Tuning a helical minibinder against a Leptotrichia tail fiber domain

The chemical problem at this site was to cover a sheet surface where leucine, isoleucine and aromatic side chains lay beside glutamines, asparagines and an arginine. Burying nonpolar groups is generally favorable, whereas burying polar ones has a cost unless they find new partners. The target was the gp53-like C-terminal domain-containing protein from Leptotrichia, a putative tail fiber protein.

Target sequence: MGNNYVELPSGLIIQWGENYFEGLSDVPGSTLIKNINFPKIFKQRCINVQISGNYNYSDESLEVILNSSSLTKNSFTLQVMRQRGGGGDKGGFFWQAIGF

Starting binder, 91 residues: DELRAFAAVIASSKGEDRKAVRGFPNYLQLYAFLKESKSKKERRELARELRSRESSVERMRRLYRKRGSPPSFVDRMAAEIRREVERALSS

Computed backbone of the complex, before any changes:
């Protein structure tokens, strides 16, 4: 039943989740773009998003890049880049967002 | 406008300030998890982790002072969190 967000007395809203990607090319330098919607739309703005990987799905040197210019009231965009060939085309990640 | 000021502090970080700007949101995330947790064991674990990361609060306070701003927002959040940490560890 959890909402994956909390509103603090200050007015800050903290949100979090776990999401996945599939179909990342095996070619080094390849990228995959994933847009993630927040459980709750921020009233004014998203201040910050932080990402961490879920190693159960990723077994290669992948780079996960948050494009900070992609932060909106309702979403953020994740870029995953293949660093080295080989390994799986799938991965997971945990994220947290803070805003108001 | 305290929230807009906080947003500006986060957005304007450079070099050495990155530790404060990354650390304080992580500290707030742990607090959010504490507020949502119903497990006594989990609450104690989260409270201990929050206590161990109070340096994140001091770094953010220092960043506010460096910018010529009073850290009243940071102090108020820290006081709220400390109260909940003490409650979780004492009960």
């Amino acid at each position: 039943m959890g909402n994956n967000y909390v509103e603090l007395p200050s007015g800050l809203i903290i949100q979090w989740g776990e999401n996945y990607f599939e179909g990342l090319s095996d070619v080094p330098g390849s990228t995959l773009i994933k847009n993630i919607n927040f459980p709750k739309i921020f009233k004014q703005r998203c201040i910050n998003v932080q990402i961490s990987g879920n190693y159960n799905y990723s077994d290669e040197s992948l780079e996960v890049i948050l494009n900070s210019s992609s932060l909106t009231k309702n979403s953020f965009t994740l870029q995953v880049m293949r660093q080295r060939g080989g390994g799986g085309d799938k991965g997971g990640f945990f994220w947290q967002a803070i805003g108001f | 406008d305290e929230l807009r000021a906080f947003a500006a502090v986060i957005a304007s970080s450079k070099g050495e300030d990155r530790k404060a700007v990354r650390g304080f949101p992580n500290y707030l995330q742990l607090y959010a998890f504490l507020k949502e947790s119903k497990s006594k064991k989990e609450r104690r674990e989260l409270a201990r982790e929050l206590r161990s990361r109070e340096s994140s609060v001091e770094r953010m306070r220092r960043l506010y002072r460096k910018r010529g701003s009073p850290p009243s927002f940071v102090d108020r959040m820290a006081a709220e969190i400390r109260r909940e940490v003490e409650r979780a560890l004492s009960s």

All structures and changes in binding described here were computed predictions, not measurements. Each candidate was compared with the parent sequence, meaning the best design up to that point.

The first candidate was Gln29Ile, in the binder's second helix, where the glutamine had hydrogen-bonded to the target's Gln96. The mutation produced essentially unaltered predicted binding and was not kept. Isoleucine lay against the target's Gln96 and Ile98, while the binder's Asn26 also lost its bond to Gln96. The added nonpolar contact may have offset the missing hydrogen bonds.

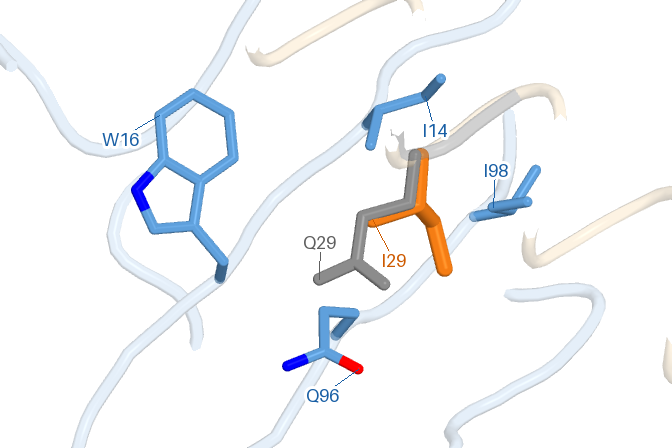
Gln29Ile near the target's Gln96 and Ile98, with the old side chain gray, the new one orange and target residues blue. Throughout, dashed lines are the polar contacts of just the one model drawn; the text counts only contacts that most of the models share.

Next came Leu3Met + Ala7Ile + Leu28Tyr. In the first helix, Leu3 had rested on the target's Gly11, Leu12 and Phe100, and Ala7 on its Ile47; in the second, Leu28 had met its Ile98. This variant was dropped, as it was predicted to bind far worse. It could not be placed reliably on the target. Larger side chains might have crowded the interface, but no single mutation could be blamed.

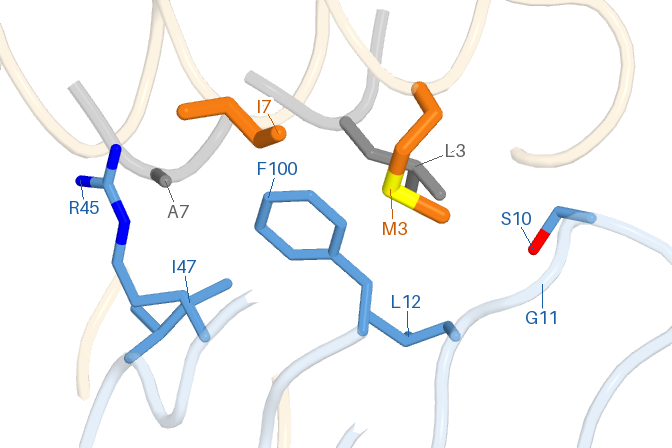
Leu3Met and Ala7Ile beside the target's Leu12, Ile47 and Phe100.

Arg22Phe + Pro25Ser + Phe73Asp changed the second and fourth helices. Arg22 had touched the target's Gln50 and hydrogen-bonded to it through the binder backbone, Pro25 had skimmed the same area, and Phe73 had met the target's Ser10. Against the parent sequence, this was modelled as a much weaker binder. Phe22 still touched Gln50 but lacked the bond, Ser25 stayed marginal, and Asp73 made no lasting contact. Either loss could have mattered.

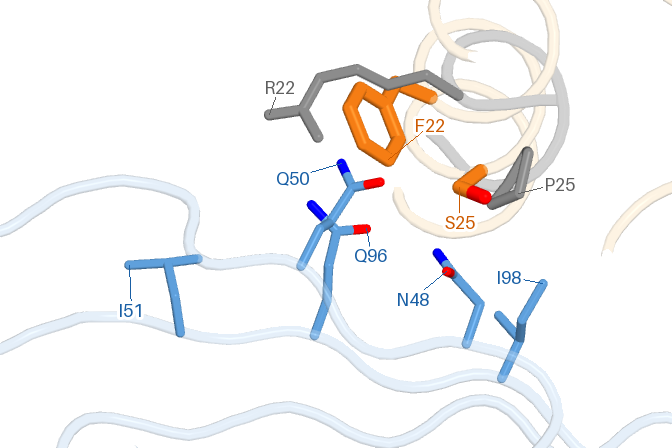
Pro25Ser and Arg22Phe near the target's Asn48, Gln50 and Gln96.

Met77Glu altered a fourth-helix residue that had only grazed the target's Leu8 and Ser10. The result was much weaker predicted binding, with no dependable bound arrangement. So faint an original contact did not explain this, though a charge in partly nonpolar surroundings may have been costly.

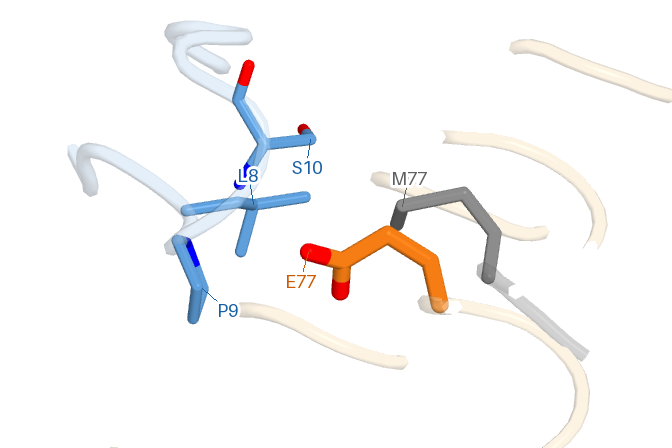
Met77Glu, overlaid on the parent's pose, by the target's Leu8, Pro9 and Ser10.

Leu3Tyr + Ala7Ile + Ala32Ser revisited the first-helix residues over the target's Leu12, Phe100 and Ile47, and added the binder's Ala32, which had sat against the target's Val6 and Ile14. It was discarded, with far poorer binding expected. Again no reliable complex emerged. Ala7Ile was shared with the earlier triple that behaved this way, but both also replaced Leu3, so the cause remained open.

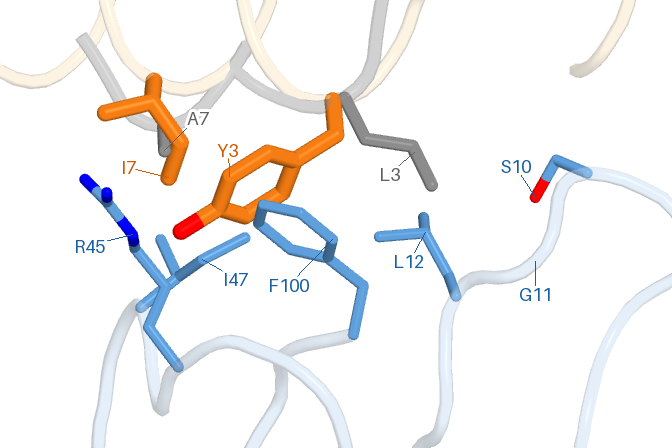
Leu3Tyr and Ala7Ile, overlaid on the parent's pose, near the target's Leu12, Ile47 and Phe100.

Leu3Glu + Pro25Ile + Phe33Glu replaced that same leucine, the lightly engaged proline, and a second-helix ring that had leaned on the target's Trp16. This was the weaker binder in the prediction. Glu3 hydrogen-bonded to the target's Gln44 and still touched its Phe100, but left Gly11 and Leu12. Ile25 reached the target's Asn48 and Ile98, while Glu33 let go of Trp16. The binder also lost the bonds from Arg22 to Gln50 and Asn26 to Gln96. The gains apparently did not cover the losses.

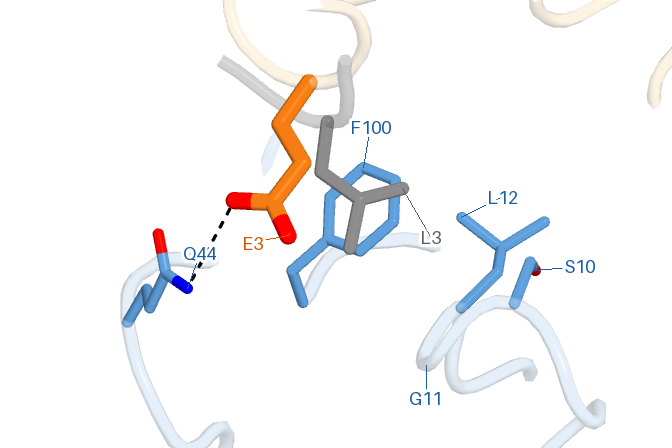
Leu3Glu among the target's Gly11, Leu12, Gln44 and Phe100.

Arg4Glu reversed the charge of a first-helix residue that had lain against the target's Phe100. It produced tighter predicted binding and became the parent sequence. Glutamate kept that contact and formed a salt bridge with the target's Arg45, and the binder's Leu28 picked up the target's Ile14. The likely benefit was that a positive charge near Arg45 gave way to a complementary one.

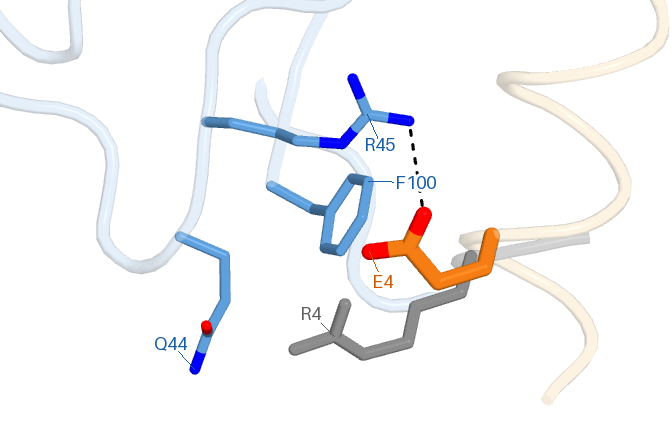
Arg4Glu beside the target's Gln44, Arg45 and Phe100.

Leu3Gly removed the side chain that had spanned the target's Gly11, Leu12 and Phe100. This one was dropped for far worse predicted binding, and no trustworthy docking remained. As a lone mutation, it showed that the position mattered. Glycine probably left a nonpolar patch uncovered, and it also tends to loosen helices.

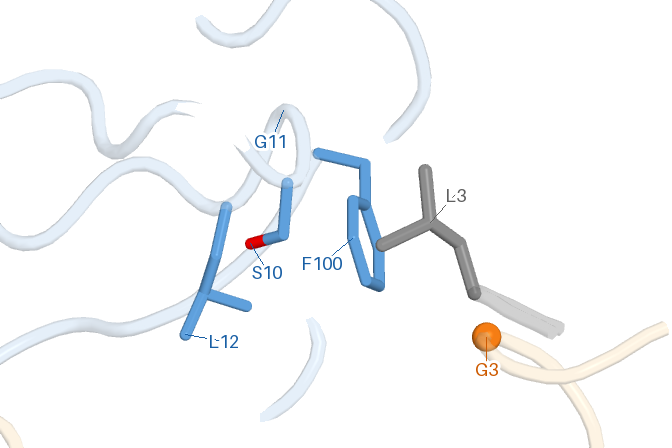
Leu3Gly next to the target's Gly11, Leu12 and Phe100.

Phe33Met exchanged the ring lying on the target's Trp16 for a flexible chain. Compared with the parent sequence, it was computed to be the weaker binder. Methionine still reached Trp16, but the binder's Lys35 and Met77 lost touch with the target's Val6 and Ser10, respectively. A flat ring may have suited the tryptophan better in this setting.

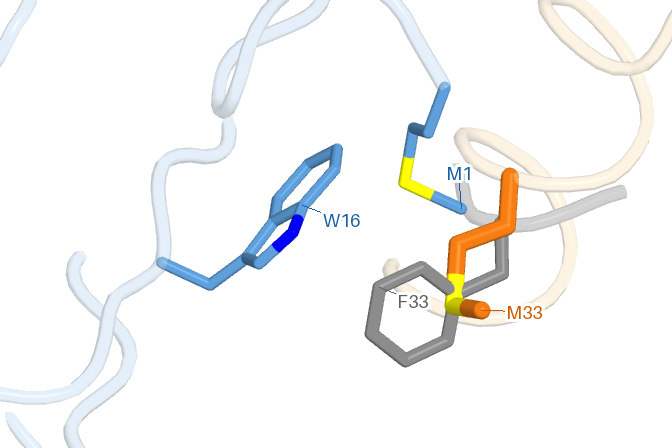
Phe33Met near the target's Met1 and Trp16.

Arg22Gln shortened and neutralized the residue whose backbone had bonded to the target's Gln50. It gave weaker predicted binding. That bond survived, and the only contact lost was between the binder's Met77 and the target's Ser10, so the local contacts offered no clear explanation.

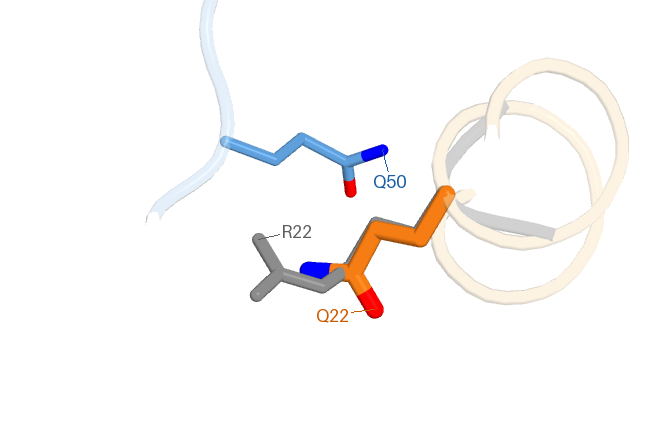
Arg22Gln beside the target's Gln50.

Asn26Gln lengthened a second-helix amide that had hydrogen-bonded to the target's Gln50 and Gln96. The prediction showed no real gain or loss, and the parent sequence stayed. Gln26 held only Gln50, and a few contacts elsewhere faded, suggesting that the bond to Gln96 was dispensable.

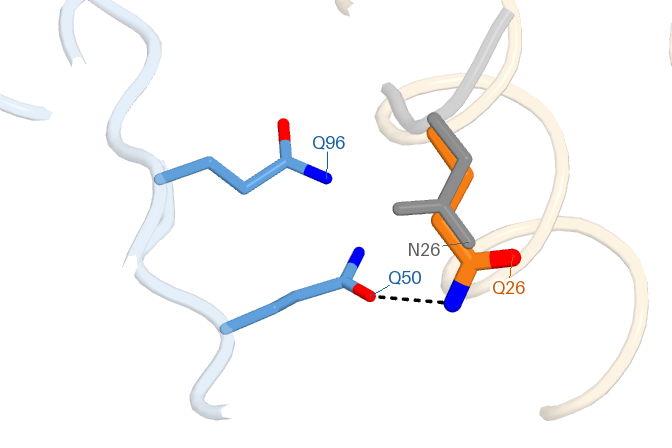
Asn26Gln near the target's Gln50 and Gln96.

Ala32Tyr put a large ring where a methyl group had nestled among the target's Val6, Ile14 and Trp16. This variant was modelled as the weaker binder. Tyrosine touched Val6 and Trp16 but not Ile14, and the binder's Phe6 and Tyr31 lost the target's Ile47 and Leu8, respectively. Despite some new contacts elsewhere, the bulk probably disturbed how the helices sat.

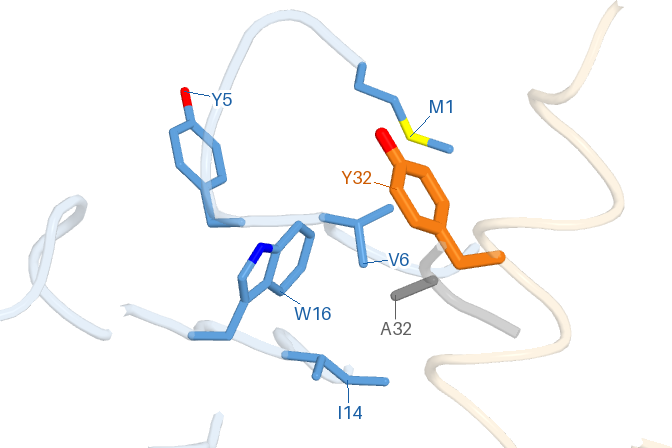
Ala32Tyr among the target's Val6, Ile14 and Trp16.

Glu4Ile + Asn26Thr + Glu80Arg replaced the binder's partners for the target's Arg45, its Gln50 and Gln96, and, in the fourth helix, its Pro9. Together they produced much weaker predicted binding. Ile4 retained Phe100 without the salt bridge, Thr26 hardly reached the glutamines, and Arg80 still met Pro9. Losing both sets of polar interactions was a plausible cause, though neither was isolated.

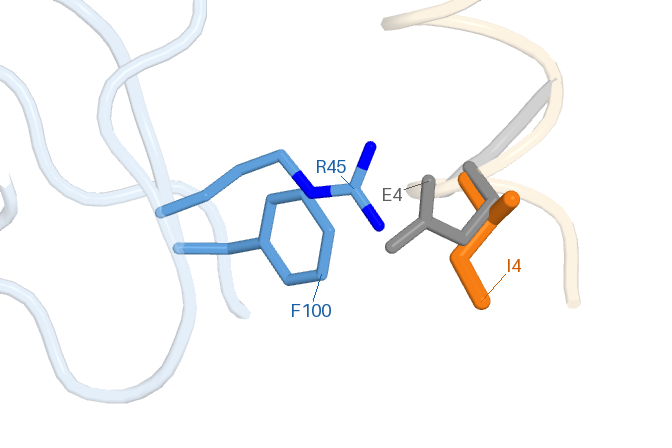
Glu4Ile by the target's Arg45 and Phe100.

Lys35Leu changed a second-helix residue that had stretched across the target's Val6 and Leu8. Predicted binding was about level, so it was not adopted. Leucine only brushed the target's Leu8 and Pro9, while the binder's Gln29 gained contact with the target's Ile14 and a bond to its Gln96. A more hydrophobic residue seemingly offered little without the reach.

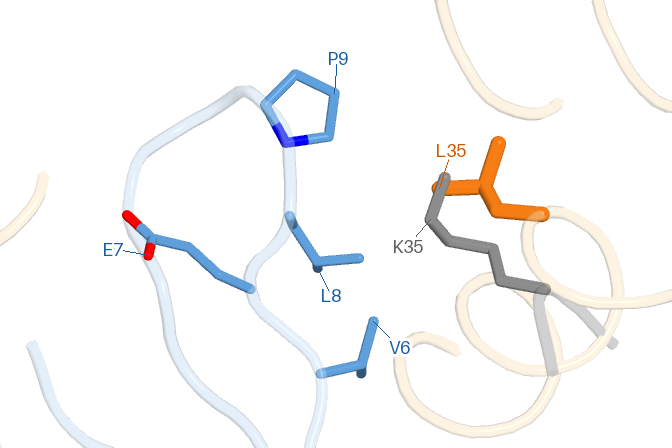
Lys35Leu near the target's Val6, Leu8 and Pro9.

Met77Gln returned to the fourth helix, where methionine in this parent sequence touched the target's Ser10 and Leu12. The variant was predicted to be neither stronger nor weaker and was set aside. Glutamine traded that packing for a hydrogen bond to Ser10. Its similarity in size to glutamate suggested that charge had been the earlier problem.

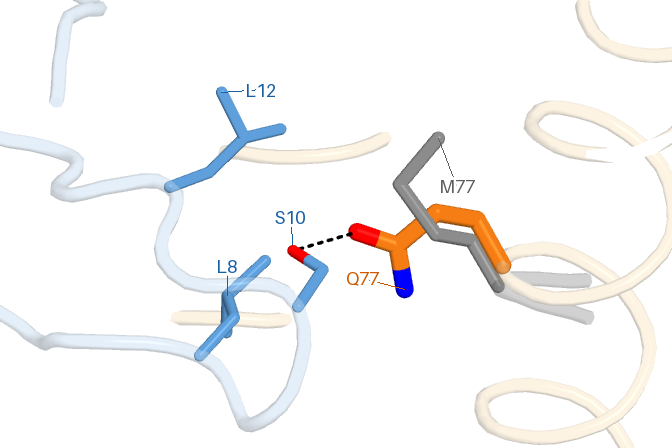
Met77Gln beside the target's Leu8, Ser10 and Leu12.

Gln29Leu replaced an amide that, in this parent sequence, lay against the target's Trp16 and Gln96 without a hydrogen bond. It produced tighter predicted binding and was carried forward alongside Glu4. Leucine touched the same residues, probably at a lower cost in shed water. Isoleucine had brought no gain in the starting design, so side-chain shape or leucine's greater liking for helices may also have counted.

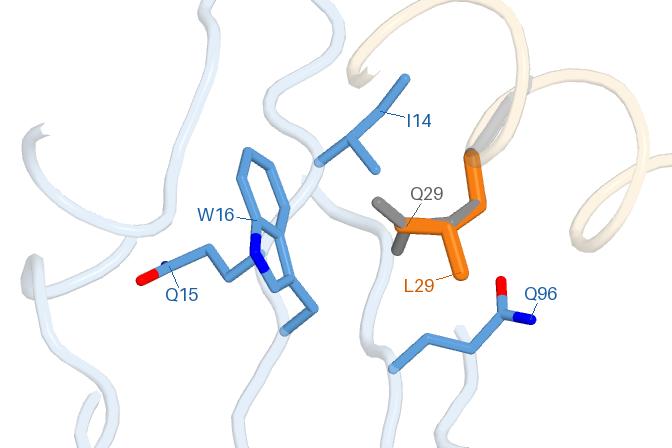
Gln29Leu near the target's Ile14, Trp16 and Gln96.

Glu4Trp + Phe33Val + Met77Leu changed the binder residues facing the target's Arg45 and Phe100, its Trp16, and its Leu12, respectively. There was no clear predicted gain or loss, and the parent sequence stood. Trp4 lay against both Arg45 and Phe100, while Val33 and Leu77 kept their predecessors' partners. The binder's Glu36 also bonded to the backbone of the target's Asn3. Tryptophan against arginine may have stood in for the salt bridge, although opposing effects could have cancelled.

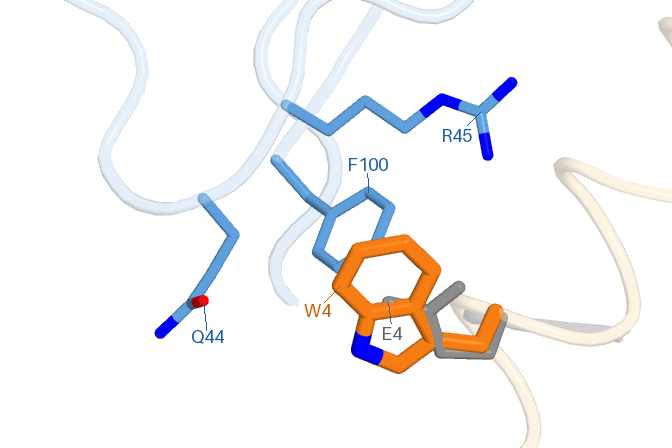
Glu4Trp beside the target's Gln44, Arg45 and Phe100.

In Pro25Ser + Glu36Gln + Met77Gln, the outgoing residues had touched the target's Ile98, Val6 and Leu12, respectively. This was the stronger binder in the prediction, and all three mutations entered the parent sequence. Gln36, in the second helix, hydrogen-bonded to the backbone of the target's Asn3 and Tyr5 and rested on its Val6 and Trp16. Ser25 and Gln77 made only glancing contact. The binder's Arg18 gained a bond to the target's Asn48, and Arg22 one to the backbone of its Ile51. An amide can both donate and accept hydrogen bonds, making Gln36 a plausible contributor, but removing proline might also have relaxed the helix. Neither mutation was tried alone.

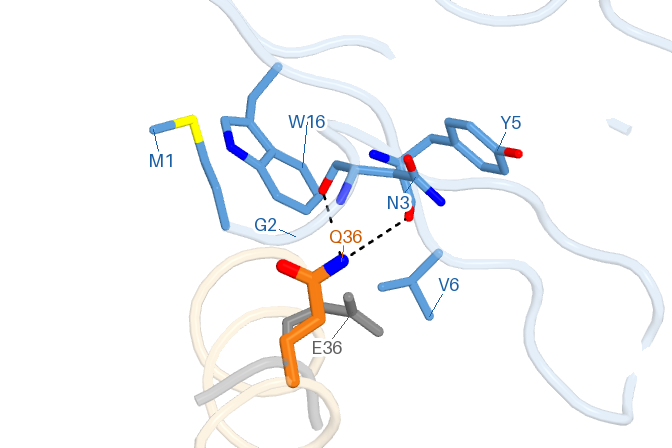
Glu36Gln near the target's Asn3, Tyr5, Val6 and Trp16.

Arg22Gln was then applied to this parent sequence, where the arginine engaged the target's Gln50 and the backbone of its Ile51. It left predicted binding roughly unaltered and was not kept. Glutamine preserved the Gln50 interactions but lost the bond to Ile51. Since the same mutation had hurt earlier, its effect seemed to depend on the surrounding sequence.

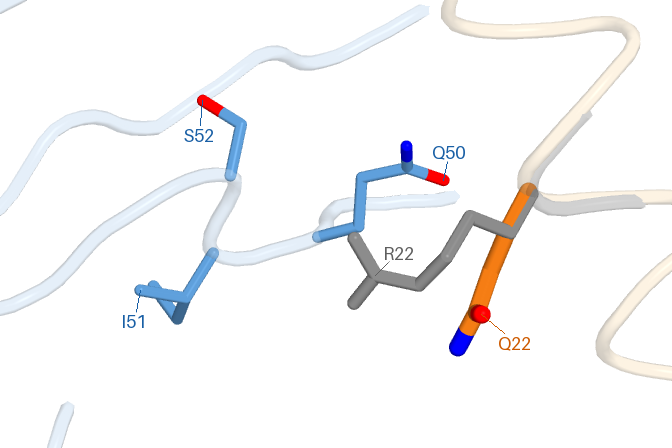
Arg22Gln by the target's Gln50, Ile51 and Ser52.

The best design overall was Arg4Glu + Pro25Ser + Gln29Leu + Glu36Gln + Met77Gln. It was predicted to bind far better than the start, with a confidently modelled interface.

Final sequence: DELEAFAAVIASSKGEDRKAVRGFSNYLLLYAFLKQSKSKKERRELARELRSRESSVERMRRLYRKRGSPPSFVDRQAAEIRREVERALSS

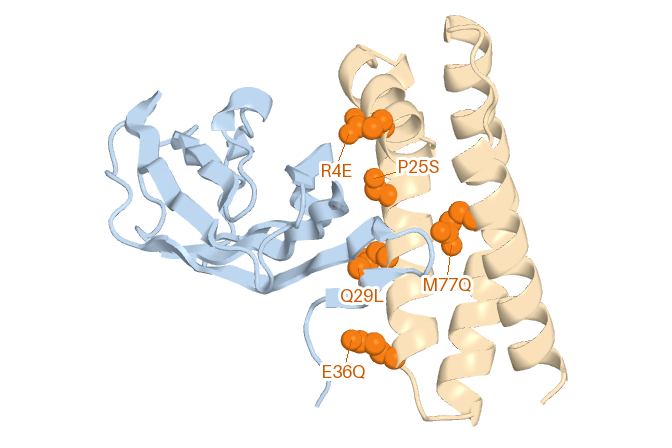
The final complex, with the target pale blue, the binder pale orange and side chains that differ from the start as orange spheres.

Taken together, the predictions favored nonpolar coverage of the sheet. In the binder's first helix, that meant Leu3 over the target's Leu12 and Phe100, with Phe6, Ala7 and Ile10 around its Ile47. In the second, it meant Leu29, a small Ala32 and preferably Phe33 around the target's Trp16. The binder's Phe73 covered the target's Ser10 and Leu12.

Among polar contacts, the predictions favored glutamate at binder position 4, facing the target's Arg45. The best design also had Arg18, Arg22 and an amide at 26 serving the target's Asn48, Gln50 and Gln96, plus Gln36 against the backbone near the target's N terminus. They disfavored stripping the side chain from binder position 3, putting a bulky ring at 32 or a negative charge at 77, and, less certainly, enlarging Ala7 or giving up several polar contacts at once.